# Mutational analysis of a nanobody designed against a Pluralibacter copper-binding protein

The target was a copper-binding protein from Pluralibacter: MTSAHAETSASAQPQPAAAVYRIHGVVKATAPGAVTLAHEAVPELQWPAMTMPFTLASGLTPPPLKVDQAVEADVSLVDGRYVITAIRPRG

The starting nanobody (VHH), numbered sequentially along its chain, was: QLQLVESGGGLVQAGGSLRLSCTASGSYLIMGWFRQGPGKEREFVASIRGSDGSTYYVDSVKGRFTISRDNAKNTLYLQMNSLKSEDTAVYYCAALTIRGGSARQHWGKGTRVTVSS

Backbone model:
């Protein structure tokens, strides 16, 4: 597996499998191990545009991020939470 | 830790109405409803954004369903009018919340809606 893949459909008790979602947004805040993004809608997750915090995956060394910088992030669902596994400037 | 409890499902005739409820305390980034019909994949129905109350609907329910939230009662509602047989499904409450600096997805157990012809 080189990246994310879509998995299993929901059953009577939905349990989404690990997948990677590509998210486009603008950095609104940074903290050790975390970034807040104002992101565009994510149709695959039925998220509208919104501003929310993400934990950076442990071991990830992101490039320097500045407030108001446009970014693209790879996000995975890990133990019920959405975690950034990669993040890069969007050009 | 967040517990989502749906209620209000049942049997209703086509053209009728039903109101689903989901209790959930606390702040949320987005809450909504998904449904899974017989032999179908789960699909999005409606959502409401916590920051400003903006609502979003799948095209097939626009004009018939209304999502709303009563923050004093910690309750999410789905008012379903002009019901069709195609609306028969298990309806799931869903919430995206912040915990420990990260967004977490929660699902309810579902409530069954059956629309008879």
């Amino acid at each position: 597996m080189t990246s994310a893949h879509a998995e299993t459909s929901a059953s009577a008790q939905p349990q989404p499998a690990a997948a990677v979602y590509r998210i486009h947004g603008v950095v609104k805040a940074t903290a050790p191990g975390a970034v807040t993004l104002a992101h565009e809608a994510v149709p695959e997750l039925q998220w509208p545009a919104m501003t929310m915090p993400f934990t950076l995956a442990s071991g990830l060394t992101p490039p320097p991020l500045k407030v108001d910088q446009a970014v693209e992030a790879d996000v995975s669902l890990v133990d019920g939470r959405y975690v950034i596994t990669a993040i890069r400037p969007r050009g | 830790q967040l517990q989502l409890v749906e209620s209000g499902g049942g049997l209703v005739q086509a053209g009728g109405s039903l109101r689903l409820s989901c209790t959930a305390s606390g702040s949320y980034l987005i809450m909504g409803w998904f449904r899974q019909g017989p032999g179908k994949e789960r699909e999005f129905v409606a959502s409401i954004r916590g920051s400003d109350g903006s609502t979003y609907y799948v095209d097939s329910v626009k004009g018939r369903f209304t999502i709303s939230r009563d923050n004093a009662k910690n309750t999410l509602y789905l008012q379903m009018n002009s019901l069709k047989s195609e609306d028969t499904a298990v309806y799931y409450c869903a919430a995206l919340t912040i915990r420990g600096g990260s967004a977490r997805q929660h699902w309810g157990k579902g409530t069954r809606v059956t629309v008879s012809s």

All structures and outcomes were computed, each effect being judged by a prediction model's score for the interface without any experiment.

(1) With Leu29Ala, the nanobody ranked far below the starting design, which remained the parent. Leu29 had rested against Met52 in a target strand, and the mutant could not be placed reliably on the target. Alanine lacks leucine's branched end, so a lost hydrophobic contact was a plausible cause.

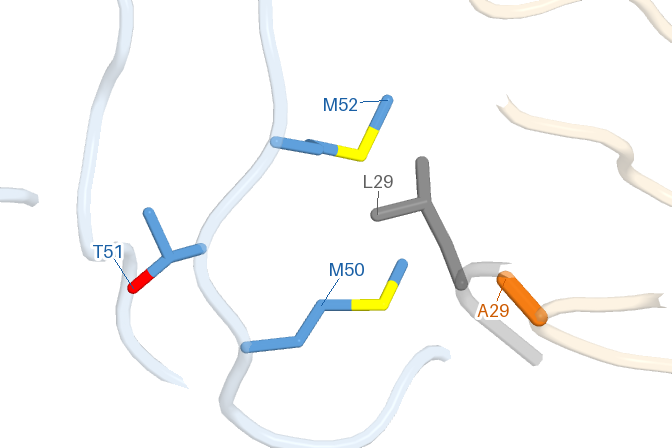
Leu29Ala beside target Met50, Thr51 and Met52, with the old side chain gray, the new one orange and target residues blue. In every panel, a dashed line is a polar contact in that particular model; only those that persist from model to model count as bonds in the text.

(2) Ala103Phe/Arg104Asp lowered predicted affinity. In the parent, Ala103 made a backbone hydrogen bond with target Tyr82, while Arg104 bonded to the backbone of target Asp79 and lay against Gly80 and Arg81. The mutant docked differently, with Phe103 against target Pro16 and Leu77 and Asp104 hydrogen-bonded to target Gln46. Although aspartate might have complemented target Arg81, no salt bridge appeared.

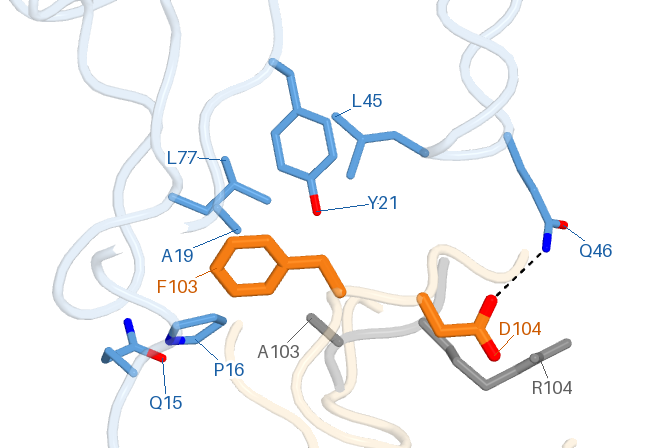
Ala103Phe/Arg104Asp near target Pro16, Gln46 and Leu77, with the old binder laid onto the new pose.

(3) Ile98Val ranked higher and became the parent. Both side chains packed against Pro53 in a target strand, but the binder shifted. Valine keeps isoleucine's β-branch with one carbon fewer and may have allowed a better seating, though the contacts alone did not explain the gain.

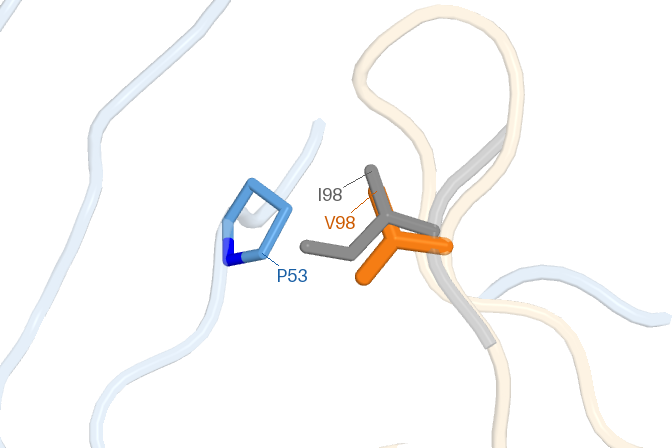
Ile98Val beside target Pro53.

(4) Gln105Ile was predicted to be severely damaging. Gln105 had shared a backbone hydrogen bond with Gly80 in a target loop, and the mutant gave no dependable complex. Isoleucine can make the same main-chain bond, so that contact left the loss in this parent unexplained.

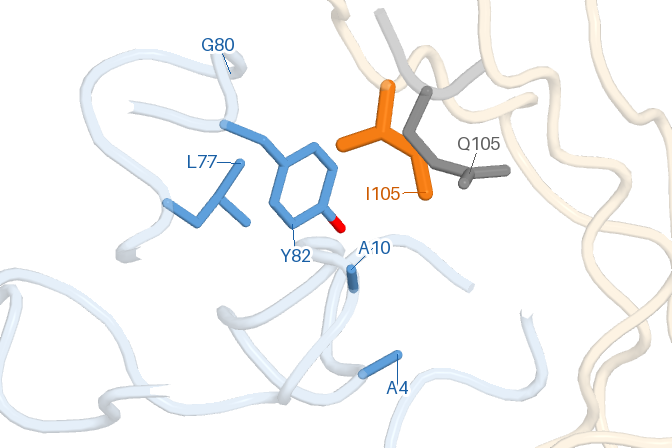
Gln105Ile with target Leu77, Gly80 and Tyr82.

(5) The modelled interface deteriorated sharply with Ser102Glu. Serine had lain against target Arg81; glutamate formed a salt bridge with it, and binder Gln105 gained a hydrogen bond to target Tyr82. These apparently favorable contacts did not account for the result, a reminder that an added charge pair need not improve an interface.

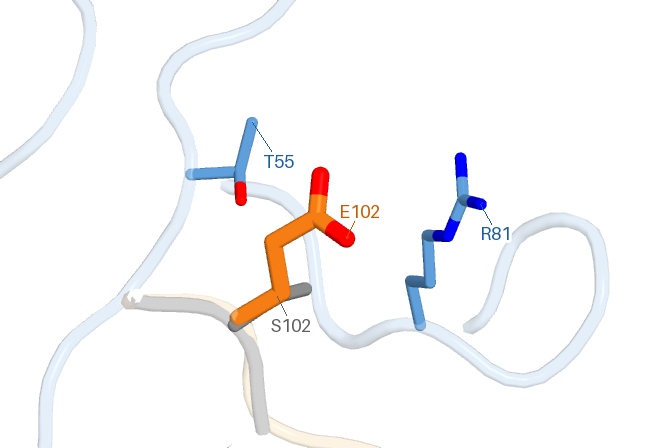
Ser102Glu with target Thr55 and Arg81.

(6) Predicted affinity fell steeply with Leu96Arg. Leu96 had nestled against target Trp47, Met52 and Tyr82, and the mutant's position was uncertain. A charged group is costly to strip of water, and this aromatic and sulfur-containing patch probably offered too little in return.

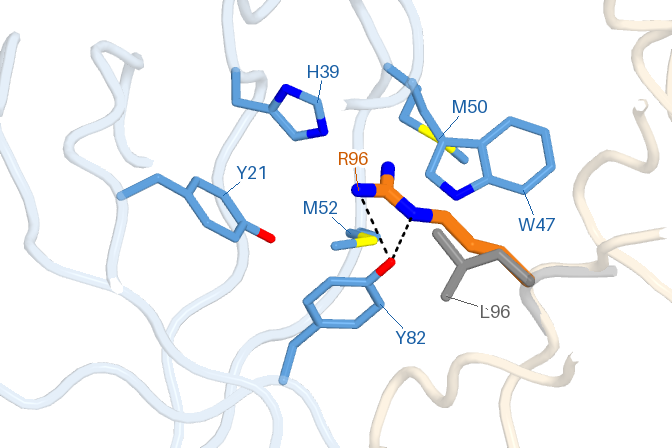
Leu96Arg with target Trp47, Met50, Met52 and Tyr82.

(7) Ala103Trp/Arg104Val was far inferior by the score. In a different binding orientation, Trp103 kept the backbone bond to target Tyr82 and spread over Trp47, Met50, Met52, Phe54 and Tyr82. Val104 only grazed target Gly80 and Arg81, whereas Arg104 had packed against Arg81 despite their like charges. Added hydrophobic contact and relief of that repulsion were evidently insufficient, although neither mutation could be blamed separately.

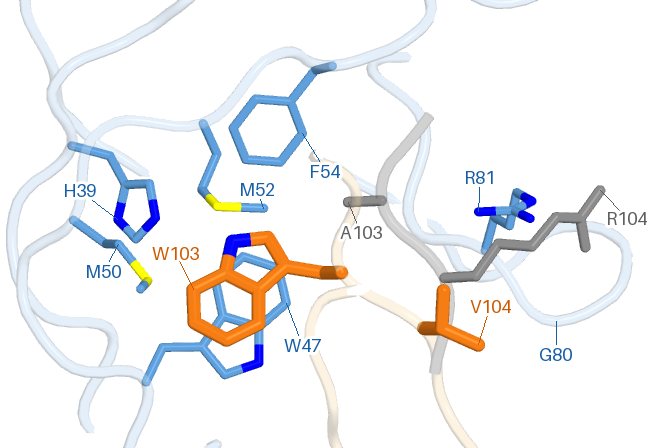
Ala103Trp/Arg104Val with target Trp47, Met52, Phe54, Gly80 and Arg81.

(8) The modelled interface improved with Ile30Leu, which was carried forward alongside Val98. Isoleucine had contacted only target Pro48; leucine reached Trp47 and Met50 as well, and binder Arg49 gained packing against Met50. Because the two residues are isomers, the benefit probably came from shape, with the branch farther from the backbone fitting this junction of loop and strand better.

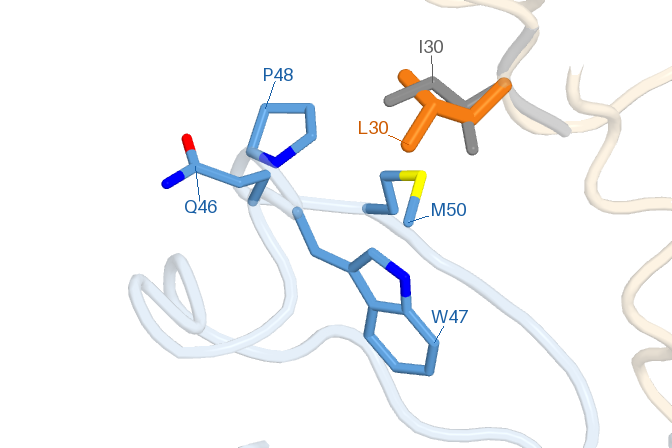
Ile30Leu with target Trp47, Pro48 and Met50, the old binder superposed on the new pose.

(9) Arg104Tyr ranked far lower. The arginine had hydrogen-bonded to the backbone of target Asp79 and run alongside Gly80 and Arg81, and no trustworthy arrangement emerged with tyrosine. A rigid ring presumably could not replace a flexible hydrogen-bond donor on this loop, even though it removed a positive charge near target Arg81.

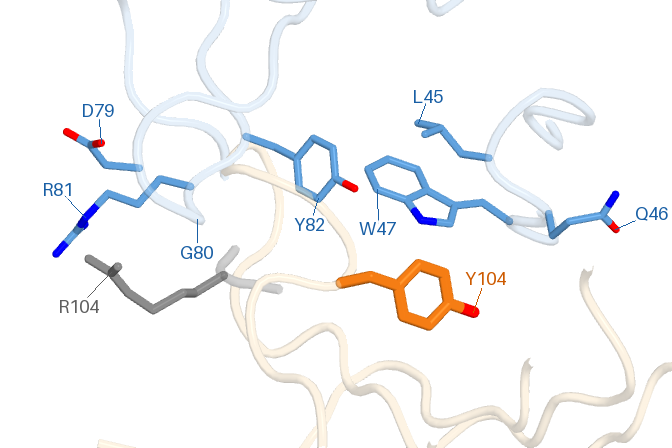
Arg104Tyr, laid onto the parent's pose, near target Asp79, Gly80 and Arg81.

(10) Arg49Phe caused a large fall in predicted affinity. Binder Arg49 had packed against target Pro48 and Met50 while hydrogen-bonding to the backbone of target Ala49. The mutant had no well-defined placement. Phenylalanine offers packing surface but no side-chain donor, which suggested that the hydrogen bond or the charge mattered.

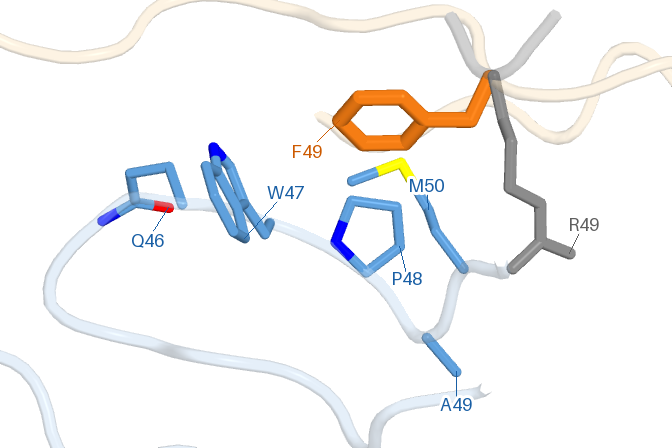
Arg49Phe, laid onto the parent's pose, near target Pro48, Ala49 and Met50.

(11) His106Arg was predicted to be tolerated, ranking about level with the parent, and was not retained. Neither residue made a persistent contact with the target, which probably explained the indifference to a longer, charged side chain.

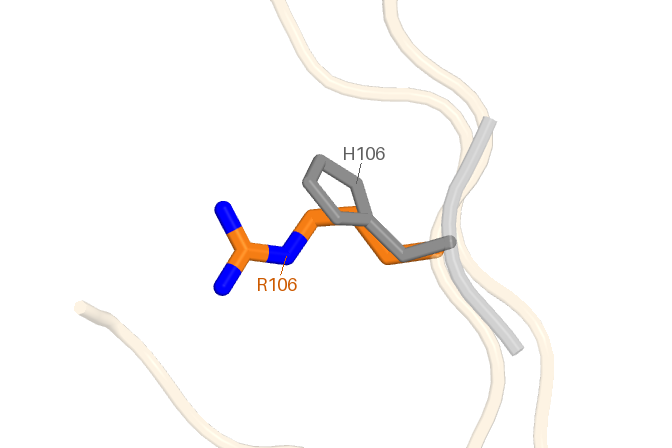
His106Arg, with no target residue near enough to be drawn.

(12) Gln105Arg left predicted affinity essentially unchanged, and the parent was kept. Arginine preserved the backbone bond to target Gly80 and added packing against Leu77 and Tyr82. The benefit of that packing may have been offset by bringing a charge toward nonpolar groups.

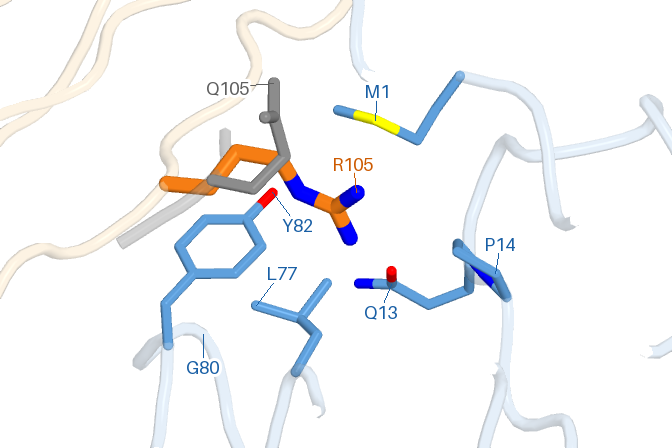
Gln105Arg with target Leu77, Gly80 and Tyr82.

(13) Ser102Arg was inferior by the score. In this parent, Ser102 hydrogen-bonded to target Thr55 and Arg81. The mutant adopted another orientation, in which Arg102 merely brushed target Tyr21 and Glu44. Since glutamate had also ranked lower here, size seemed a likelier common difficulty than the sign of the charge.

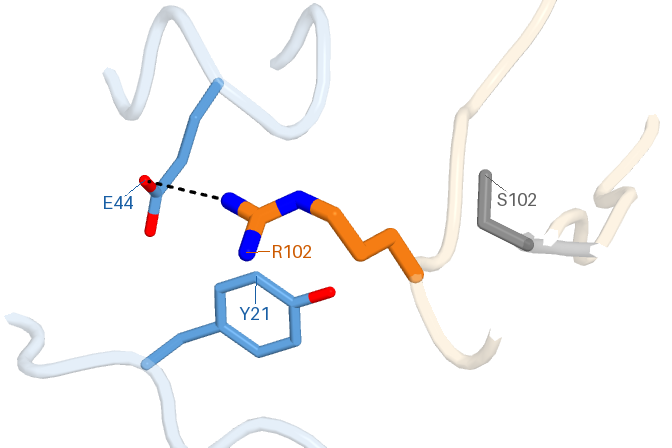
Ser102Arg near target Tyr21 and Glu44, with the old binder laid onto the new pose.

(14) Leu29Phe was predicted to be strongly damaging. Leucine's contact with target Met52 gave way to a complex too uncertain to interpret. Aromatic rings often pair well with methionine, but the losses with both alanine and phenylalanine implied that this site favored leucine's intermediate size and shape.

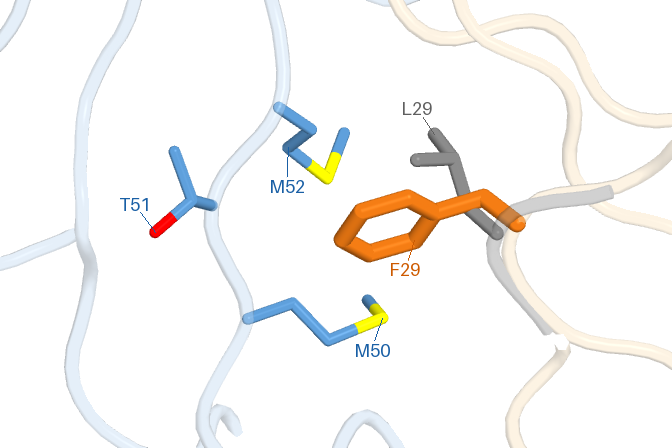
Leu29Phe, superposed on the parent's pose, beside target Met50, Thr51 and Met52.

(15) Leu29Phe/Gly100Leu ranked far below the parent. There, Leu29 lay on target Met52 and Gly100 scarcely reached target Arg81; the mutant found no reliable binding mode. Phe29 alone had been enough for a large loss, so the result showed only that Leu100 did not rescue it.

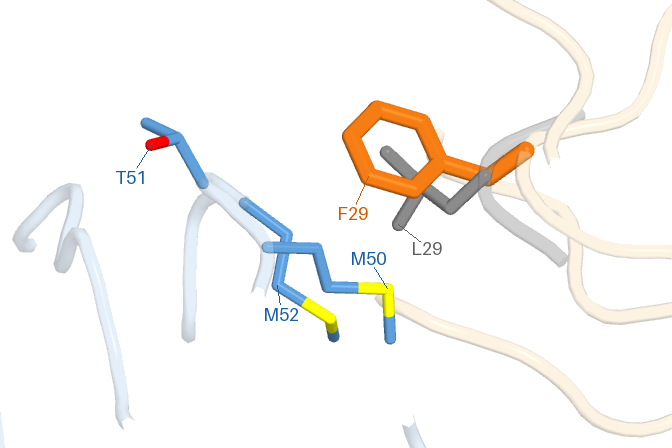
The Leu29Phe mutation of the double mutant, with target Met50, Thr51 and Met52.

(16) Predicted affinity rose with Gly101Leu/Gln105Ile, and both mutations entered the parent. Gly101 had been marginally in touch with target Pro53 and Phe54, whereas Leu101 packed against target Ala34. Ile105 kept the backbone bond to target Gly80 and settled against Leu77, Gly80 and Tyr82. The added nonpolar contact apparently outweighed the loss of binder Ser102's hydrogen bond to target Thr55. Gln105Ile alone had ranked far lower in mutant 4, so its effect seemed to depend on Leu101, on the intervening Ile30Leu, or on both.

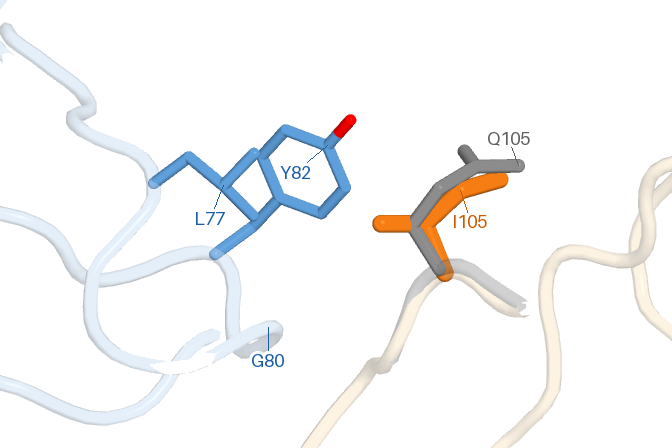
Gln105Ile with target Leu77, Gly80 and Tyr82, the old binder superposed on the new pose.

(17) With Leu30Arg/Ser102Asp, the modelled interface deteriorated greatly. Leu30 had covered target Trp47, Pro48 and Met50, while Ser102 by now only skimmed target Thr55 and Arg81. The mutant could not be positioned with confidence. Placing a charge on the hydrophobic patch was a plausible cause, but Asp102 may also have contributed, given the earlier result with glutamate.

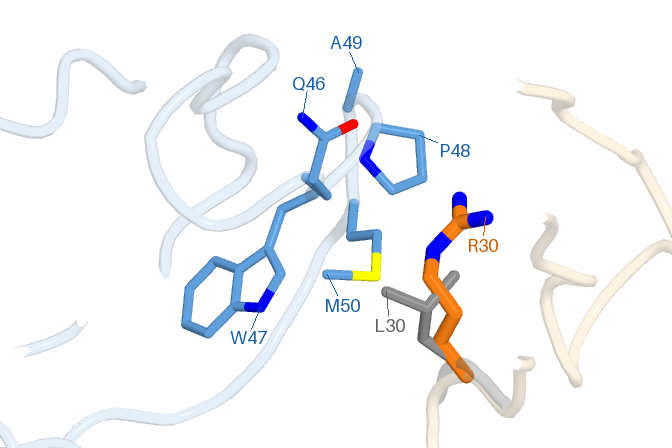
Leu30Arg, laid onto the parent's pose, near target Trp47, Pro48 and Met50.

(18) Arg49Lys/Ser102Ala was about equal to the parent by the score and was not adopted. Binder Lys49 retained the hydrogen bond to the backbone of target Ala49 but lost arginine's packing against Met50. Ala102 lay against target Arg81, replacing serine's faint contacts with Thr55 and Arg81. Unless the two effects cancelled, a flexible cationic donor at position 49 and a small residue at 102 appeared sufficient.

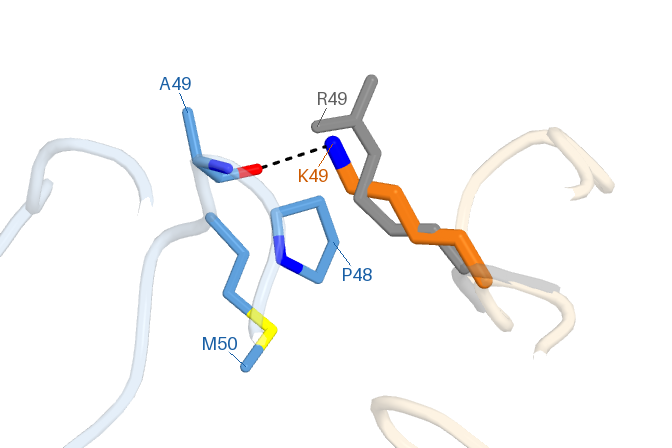
Arg49Lys with target Pro48, Ala49 and Met50.

The best design was mutant 16, carrying Ile30Leu/Ile98Val/Gly101Leu/Gln105Ile. It ranked far above the starting nanobody, and its interface was predicted with confidence.

Its sequence was: QLQLVESGGGLVQAGGSLRLSCTASGSYLLMGWFRQGPGKEREFVASIRGSDGSTYYVDSVKGRFTISRDNAKNTLYLQMNSLKSEDTAVYYCAALTVRGLSARIHWGKGTRVTVSS

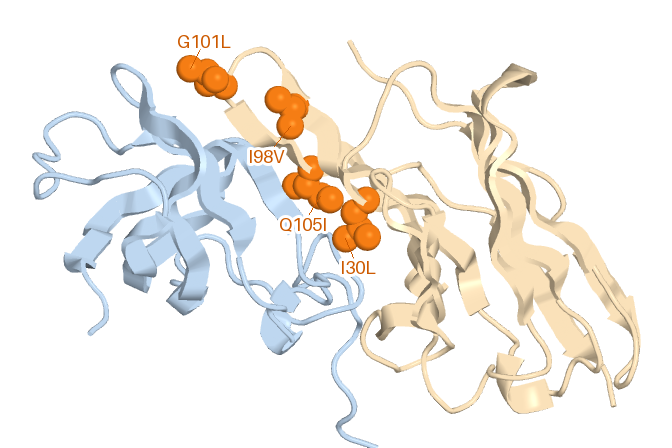
The whole final complex, with the target pale blue, the binder pale orange and side chains that differ from the start as orange spheres.

The predictions favored medium-sized aliphatic side chains over the target's hydrophobic surface: binder Leu29 on Met52, Leu30 on Trp47, Pro48 and Met50, Leu96 on Trp47, Met52 and Tyr82, and Val98 on Pro53. Binder Leu101 and Ile105, favored as a pair, extended this coverage to target Ala34 and Leu77. Binder Phe44 and Tyr56 lay against target Gln46 and Pro48, respectively, but were never varied.

The favored polar contacts were with the target's backbone. Binder position 49 suited a long cationic donor, arginine or apparently lysine, directed at target Ala49. Position 104 did best as arginine, bonded to target Asp79 despite the nearby Arg81. The main chain at binder positions 103 and 105 paired with target Tyr82 and Gly80, and small residues served best at binder 102 and 103.

The predictions disfavored shrinking or enlarging binder Leu29, introducing arginine against the patch around target Trp47, replacing binder Arg49 or Arg104 with an aromatic residue, and placing a long charged side chain at 102. Large aromatics at 103 also ranked lower, though they were tested only with Arg104 replaced. Overall, close nonpolar fit with the backbone hydrogen bonds preserved was favored over sheer bulk or an extra salt bridge.